# Antibody mutations at a helical site on Pseudomonas SlyX

The target was the SlyX protein of an unclassified Pseudomonas, possibly just one domain of it. The site was mostly helical, mixing charged and polar side chains with alanines and leucines.

Target sequence: MNTPAAVATPAELSAADQQRVIDELDRLLADIAHLLQRFEDYGLQAQLKDDYLALHELQAKALLQRQAHALPAAPAQQKLSIGPYQ

Starting antibody Fv: VH: QVQLVQSGAEVKKPGASVKVSCKASGYTFTSHAMHWVRQAPGQGLEWMGTIFPNAGDTNYAQKFQGRVSMTRDTSTSTVYMELSSLRYEDTAVYYCARSQRIRLSGGRPLIIYGFGYWGQGTLVTVSS VL: QSVLTQPASVSGSPGQSITISCTGTSSDVRFWAGLSWYQQHPGKAPKLMIYEVSQRRSGVSSRFSGSKSGNTASLTISGLQAEDEADYYCFSYLNPIYYVFGGGTKLTVL

Predicted structure:
Amino acid sequence: MNTPAAVATPAELSAADQQRVIDELDRLLADIAHLLQRFEDYGLQAQLKDDYLALHELQAKALLQRQAHALPAAPAQQKLSIGPYQ
Amino acid sequence: QVQLVQSGAEVKKPGASVKVSCKASGYTFTSHAMHWVRQAPGQGLEWMGTIFPNAGDTNYAQKFQGRVSMTRDTSTSTVYMELSSLRYEDTAVYYCARSQRIRLSGGRPLIIYGFGYWGQGTLVTVSS
Amino acid sequence: QSVLTQPASVSGSPGQSITISCTGTSSDVRFWAGLSWYQQHPGKAPKLMIYEVSQRRSGVSSRFSGSKSGNTASLTISGLQAEDEADYYCFSYLNPIYYVFGGGTKLTVL
Repeated sequence: MNTPAAVATPAELSAADQQRVIDELDRLLADIAHLLQRFEDYGLQAQLKDDYLALHELQAKALLQRQAHALPAAPAQQKLSIGPYQ
Repeated sequence: QVQLVQSGAEVKKPGASVKVSCKASGYTFTSHAMHWVRQAPGQGLEWMGTIFPNAGDTNYAQKFQGRVSMTRDTSTSTVYMELSSLRYEDTAVYYCARSQRIRLSGGRPLIIYGFGYWGQGTLVTVSS
Repeated sequence: QSVLTQPASVSGSPGQSITISCTGTSSDVRFWAGLSWYQQHPGKAPKLMIYEVSQRRSGVSSRFSGSKSGNTASLTISGLQAEDEADYYCFSYLNPIYYVFGGGTKLTVL
């Protein structure tokens, strides 16, 4: 009887691998943000409501996954990928 | 550098209308939604609605639907909130607020859902 | 109608840690992903302290931290100081077009 292979969790990945996942999630987040901006620039939220809501759902899921990969480190060092820029 | 400067305090009678302005500077005005939030004396914060300045689209809280109108003037980087049929309970400080922007990996911007920049507030008093 | 419930007040002594809760009823992932915390001193506009549940805004002291367990988000203030005395609001959205504040919590430093 085969034991199912364990899927690595964010806490089991190296810091470098956690950062690589965060970098890919940030690329996805940037693309979603660009698409959301186009909807809002052209006032398409009502006309394409389901697509607009789906993009927001995808953004929310990506943000939560990003946070999960940021949690195991020292607070200052592991939060640098978001940056203090504002 | 981001600044939101609101018009001055107003005193209005019940049944009148008030129009509050919020002039934005220090960023690309049309690329960020603007929100309006009010606070009655001694009370909590209440979101009223949002305007998307490029197309001029708005979303209003149900409570204010039919009484609130949000507009903008892109040439002056100014948003307006007009509240009609004023009642005594509309006495409040009215704030404009803009979403926070952060940098992701690779320097790409993301606009988050939190309100990172606020105007100074405009007291609107409804009294006879 | 608010879907975020906060205690009306909490108190603590200088140097202690305190936690302010924000309990919601929504299971929507968008609702929790967008949760933020604001500090408001009397006569001042609110200040964004924490966004996206646990992310500290630039310039906010590391004494402030955010977390979530189940349907409750928490703002924790360690090393309590007199200037921490203020009103605190959680905030999120019901869907991408409607936003909501919690009822607010007055923090008193004794």

All structures and binding effects here were computed, and none was measured. Numbering runs sequentially along each chain rather than following an antibody scheme. Each mutant was compared with its parent, the best design up to that point.

## Heavy serine 105 to asparagine

Heavy Ser105, in CDR-H3, hydrogen-bonded to target Asp23 and Asp26 and lay against both. With asparagine there, predicted binding went down.

The new residue held no steady contact, the pose shifted, and heavy Leu104 lost target Leu29, although heavy Arg101 gained a hydrogen bond to target Gln37. The larger amide probably fitted poorly beside the aspartates.

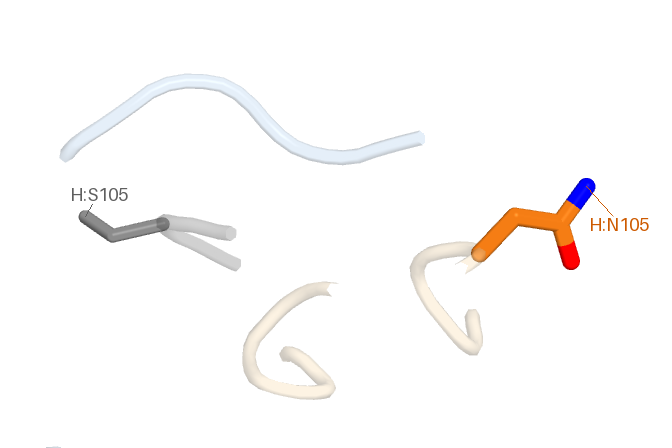
Heavy serine 105 to asparagine, overlaid on the new pose, with the old side chain gray and the new one orange; target residues are blue in these close-ups, but none is near enough to appear here. Only one of the repeated predictions is pictured each time, with dashes for its possible hydrogen bonds; the text follows the consensus of the predictions, so the two can differ.

## Heavy arginine 108 to proline

Heavy Arg108, also in CDR-H3, rested on target Ala30. The predicted effect of proline was strongly detrimental.

The complex could not be modelled with confidence. Proline restricts the backbone and lacks an amide hydrogen, so it may have distorted the loop while also removing a long contact surface.

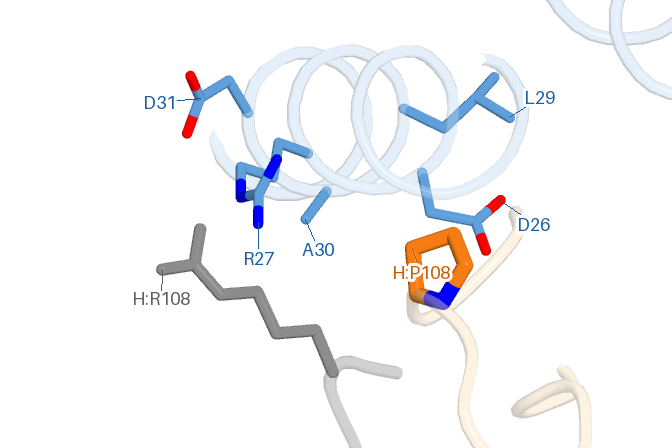
Heavy arginine 108 to proline, with target Asp26, Arg27 and Ala30.

## Heavy phenylalanine 52 to asparagine

In CDR-H2, heavy Phe52 lay against target Glu40. For the asparagine mutant, predicted binding deteriorated sharply.

No reliable pose emerged. A small polar amide plausibly could not replace the broad face of the ring.

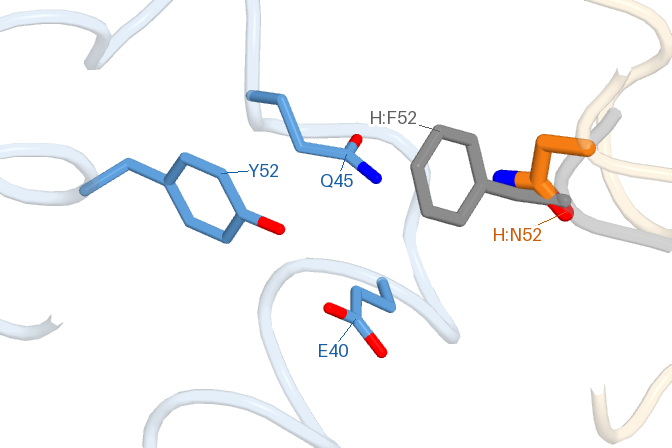
Heavy phenylalanine 52 to asparagine, with target Glu40, Gln45 and Tyr52.

## Heavy serine 99 to arginine

Heavy Ser99, at the base of CDR-H3, had no consistent target contact. With arginine in its place, predicted binding went up, and this mutant became the parent.

The arginine just grazed target His56 and Gln59. The pose shifted, and light Glu52 gained contact with target Leu63 and a backbone hydrogen bond to target Gln67, while heavy Ser105 lost its packing against target Asp26. The benefit may have come as much from this repositioning as from arginine's reach.

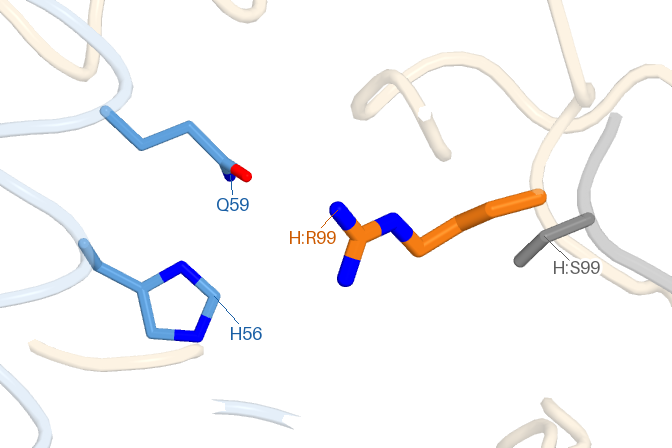
Heavy serine 99 to arginine, with target His56 and Gln59.

## Light valine 29 to proline

In the new parent, light Val29 of CDR-L1 touched target Ala60, Lys61 and Leu64. The modelled effect of proline was roughly neutral, so valine stayed.

Proline kept the first two contacts. Light Trp32 took over target Leu64, and light Arg30 gained a hydrogen bond to the backbone of target Leu53, so neighbors apparently compensated.

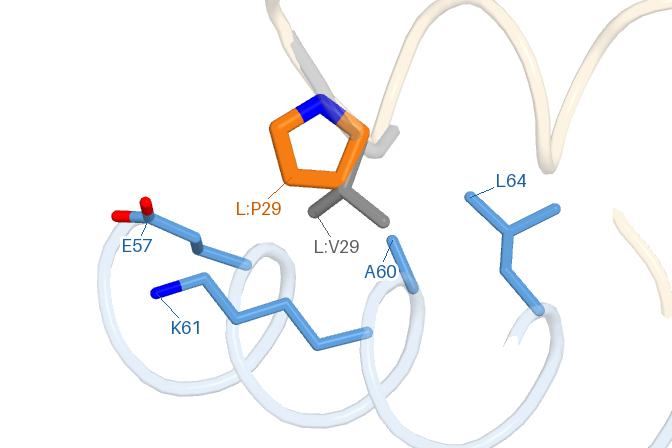
Light valine 29 to proline, with target Ala60, Lys61 and Leu64.

## Heavy tyrosine 113 to serine

Heavy Tyr113, in CDR-H3, lay against target His56 and hydrogen-bonded to it and to target Gln59. For the serine mutant, predicted binding remained about the same, and the parent was kept.

Serine made no lasting contact. In a shifted pose, heavy Ser31 and Arg101 gained hydrogen bonds to target Asp41 and Tyr85 respectively, while heavy Asn54, Asp57 and Leu104 lost packing. Tyrosine's hydrogen bonds therefore seemed replaceable.

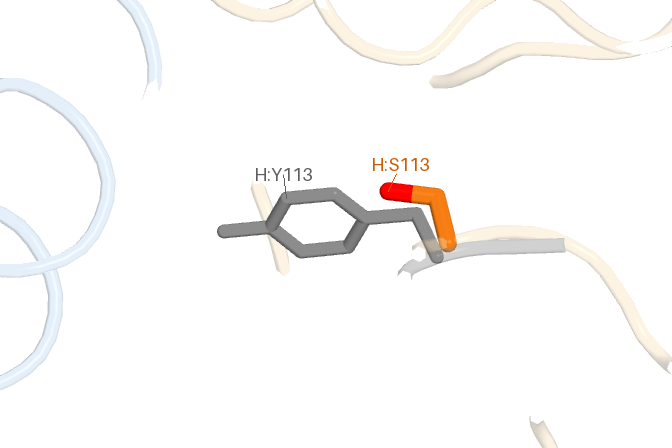
Heavy tyrosine 113 to serine, with no target residue near enough to draw.

## Heavy leucine 104 to alanine

Heavy Leu104 sat against target Asp26 and Leu29. When it was trimmed to alanine, predicted binding stayed flat, and the mutation was not kept.

Alanine still touched target Asp26. Heavy Leu110 picked up target Leu29 and heavy Tyr113 reached target Leu63, which probably offset the lost hydrophobic surface.

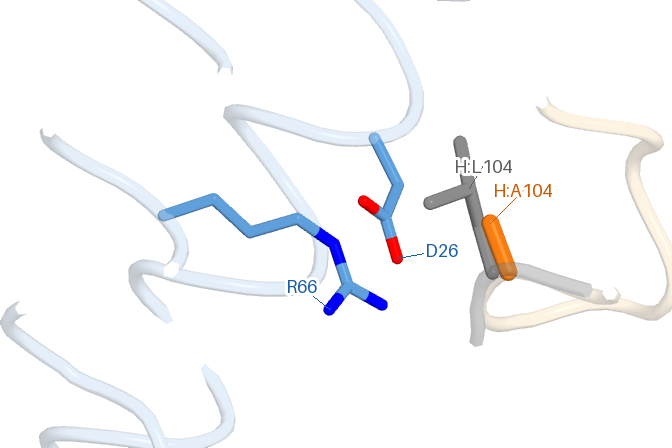
Heavy leucine 104 to alanine, with target Asp26 and Arg66.

## Light alanine 33 to valine

Light Ala33, in CDR-L1, touched target Ala60. Valine's computed effect was about neutral, leaving the parent unchanged.

Valine also reached target Leu63 and Leu64, but the pose moved and light Val29 lost target Lys61. The extra bulk seemed to redistribute packing without improving the fit.

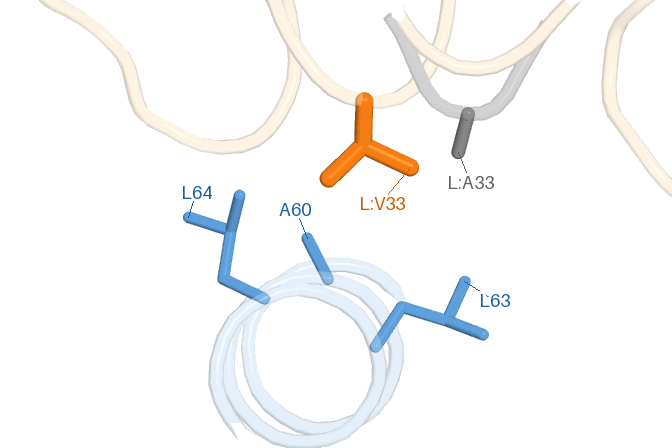
Light alanine 33 to valine, with target Ala60, Leu63 and Leu64.

## Heavy isoleucine 111 to leucine

Heavy Ile111, in CDR-H3, had no stable target contact in this parent. For the leucine mutant, predicted binding was essentially unchanged, and isoleucine stayed.

Leucine made no stable contact either, and heavy Asp57 lost target Gly43. Swapping these similar hydrophobic side chains probably changed little that the target encountered.

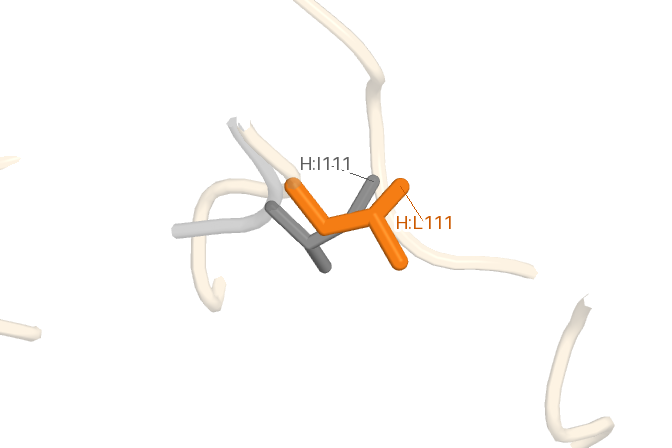
Heavy isoleucine 111 to leucine, with no target residue near enough to draw.

## Light valine 29 to glutamine

This mutation again replaced the valine touching target Ala60, Lys61 and Leu64. With glutamine, predicted binding held level, so the parent stood.

Glutamine retained target Lys61 and Leu64 but lost Ala60. Its methylene groups may have supplied enough packing despite the polar tip.

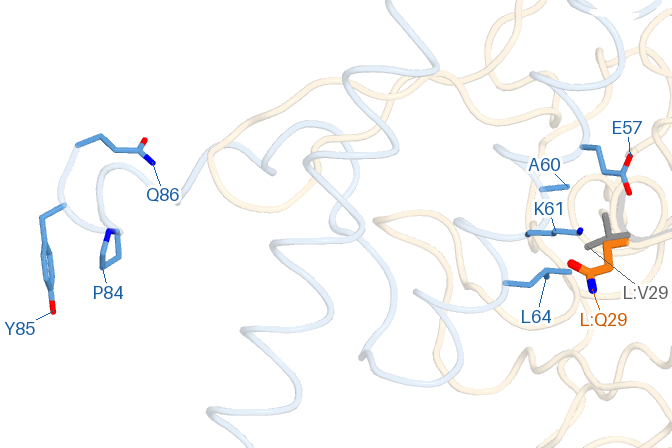
Light valine 29 to glutamine, with target Ala60, Lys61 and Leu64.

## Light valine 29 to isoleucine

Isoleucine added a carbon to the side chain facing those same target residues. Its predicted effect was roughly neutral, and it was not adopted.

All the valine's contacts survived in a shifted pose. Taken with proline and glutamine, this suggested a permissive position.

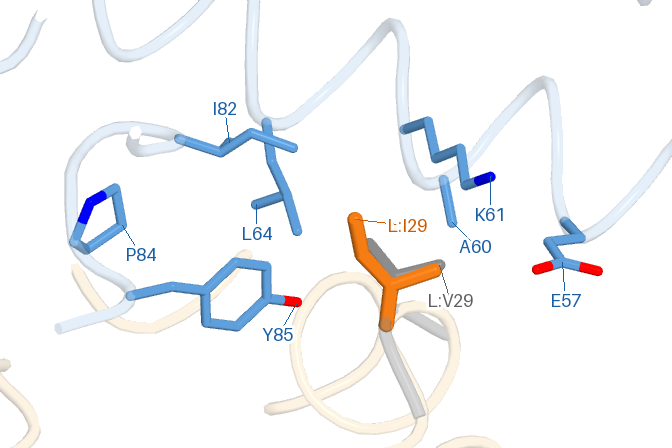
Light valine 29 to isoleucine, with target Ala60, Lys61 and Leu64.

## Heavy serine 105 to glycine

Heavy Ser105 still hydrogen-bonded to target Asp23 and Asp26, with an additional backbone bond to Asp26. For the glycine mutant, modelled binding persisted about unchanged, and serine was retained.

The pose shifted, and only the backbone bond remained. Since asparagine had fared worse, albeit in an earlier parent, small size probably mattered more than the hydroxyl.

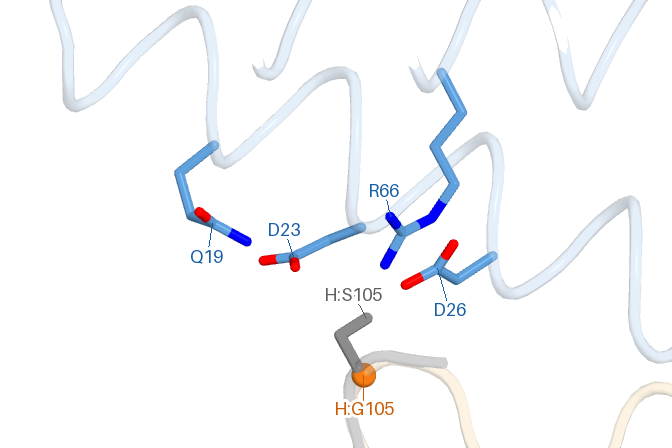
Heavy serine 105 to glycine, with target Asp23 and Asp26.

## Heavy asparagine 54 to glycine

Heavy Asn54, in CDR-H2, leaned on target Asp41 and hydrogen-bonded to its backbone. With glycine, predicted binding stayed flat, and the parent carried on.

Glycine only brushed that aspartate. The lost bond may have been worth little, as water can readily satisfy exposed polar groups.

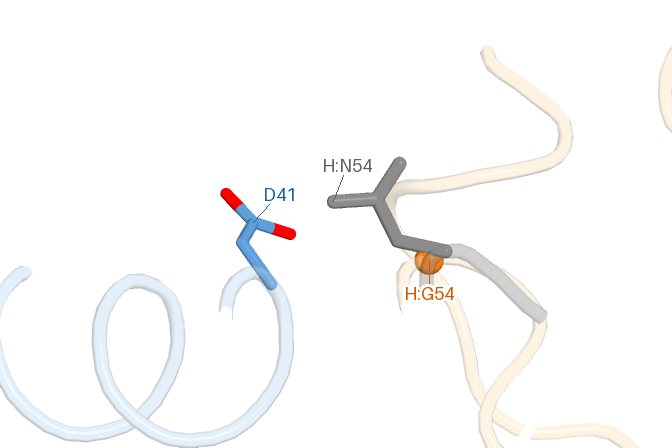
Heavy asparagine 54 to glycine, with target Asp41.

## Heavy tyrosine 113 to glutamate

Glutamate replaced the tyrosine that lay on target His56 and hydrogen-bonded to His56 and Gln59. The predicted effect was severely detrimental.

There was no trustworthy pose. Because serine had been tolerated, ring loss alone seemed an unlikely cause. Placing a negative charge in a partly buried spot was a more plausible one.

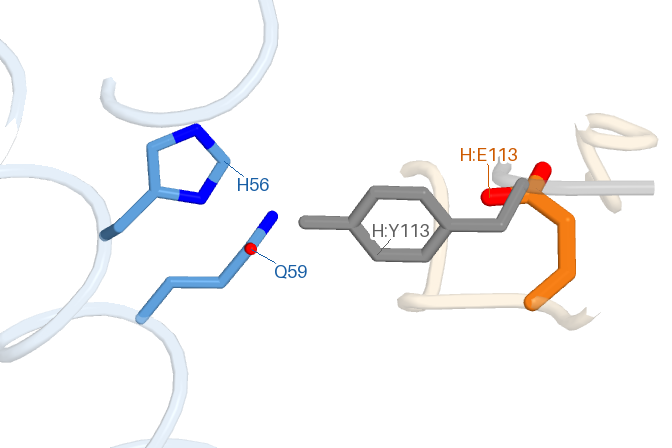
Heavy tyrosine 113 to glutamate, with target His56 and Gln59.

## Heavy tyrosine 113 to phenylalanine

This mutation removed only the hydroxyl from the tyrosine engaging target His56 and Gln59. For the phenylalanine mutant, predicted binding improved, and it became the parent.

The ring lay against both residues without hydrogen bonds. As the pose shifted, heavy Ser31 gained packing and a hydrogen bond with target Asp41, and heavy Ala33 gained a backbone bond to target Glu40. Heavy Phe52, Asn54 and Asp57 lost their packing on target Glu40, Asp41 and Gly43 respectively. A nonpolar ring may have settled more freely here, supplying surface that serine lacked without glutamate's charge.

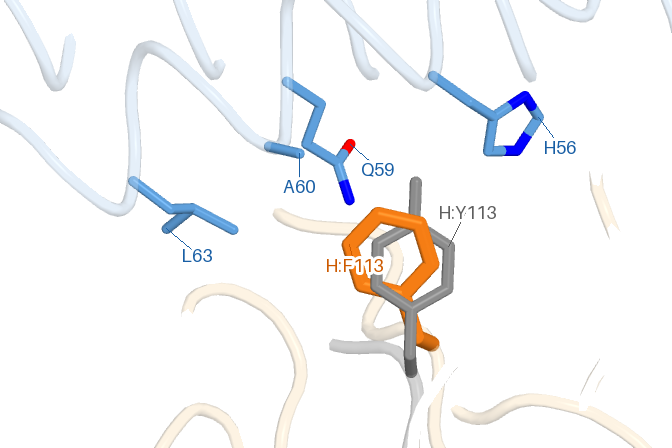
Heavy tyrosine 113 to phenylalanine, with target His56, Gln59, Ala60 and Leu63.

## Light glutamate 52 to arginine

Light Glu52, in CDR-L2, touched target Leu63 and made a backbone hydrogen bond to target Gln67. With arginine, predicted binding fell steeply, and the mutation was dropped.

Arginine kept the leucine contact but lost the hydrogen bond. The pose moved, undoing the recent gains at heavy Ser31 and Ala33, although heavy Phe52, Asn54 and Ser105 picked up contacts. Reversed charge or greater length may have unsettled the interface, but the contacts did not distinguish these explanations.

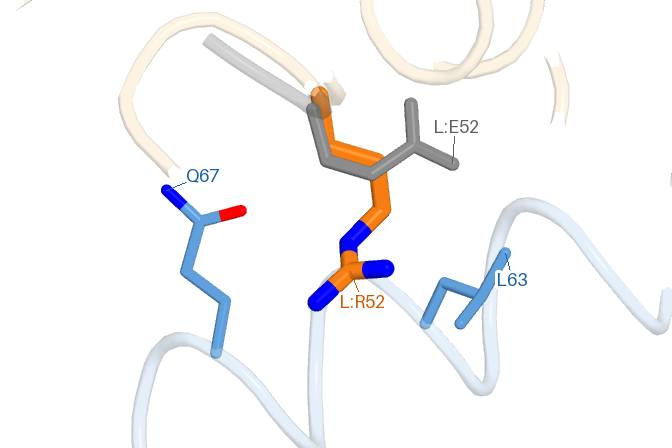
Light glutamate 52 to arginine, with target Leu63 and Gln67.

## The resulting design

The best design carried heavy serine 99 to arginine and heavy tyrosine 113 to phenylalanine. Its predicted binding was far better than the starting antibody's, with a confidently modelled interface.

Final sequence: VH: QVQLVQSGAEVKKPGASVKVSCKASGYTFTSHAMHWVRQAPGQGLEWMGTIFPNAGDTNYAQKFQGRVSMTRDTSTSTVYMELSSLRYEDTAVYYCARRQRIRLSGGRPLIIFGFGYWGQGTLVTVSS VL: QSVLTQPASVSGSPGQSITISCTGTSSDVRFWAGLSWYQQHPGKAPKLMIYEVSQRRSGVSSRFSGSKSGNTASLTISGLQAEDEADYYCFSYLNPIYYVFGGGTKLTVL

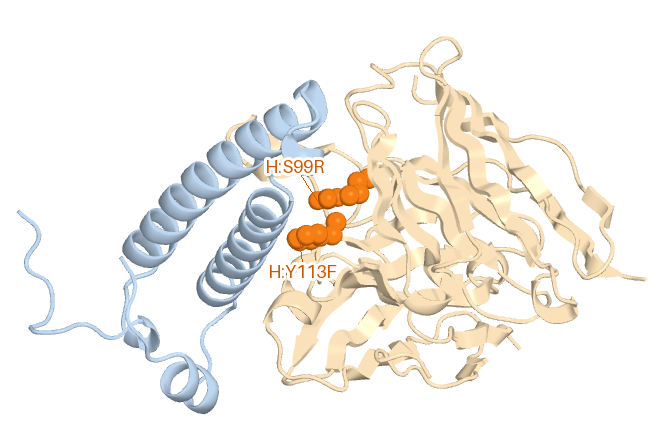
The whole final complex, with the target pale blue, the antibody pale orange and the mutated side chains as orange spheres.

## What the predictions favored against this target

At target His56 and Gln59, the predictions favored a nonpolar aromatic ring at heavy 113 and a long arginine at heavy 99, which hydrogen-bonded to that histidine in the final model. They also favored keeping heavy Phe52, which ended up against target Gln45 and Tyr52; heavy Arg108, along target Asp26, Arg27 and Ala30; and light Glu52, by target Leu63 and Gln67. Each of these three was tested with only one replacement. Heavy 105 suited a small residue.

The final model also paired heavy Arg101 with target Glu40 and light Arg30 with target Glu57 in salt bridges, though neither was mutated. Light 29 and 33 and heavy 54, 104 and 111 tolerated the replacements tried, without a predicted gain.

The predictions argued against glutamate at heavy 113, proline at heavy 108, asparagine at heavy 52 or 105, and arginine at light 52.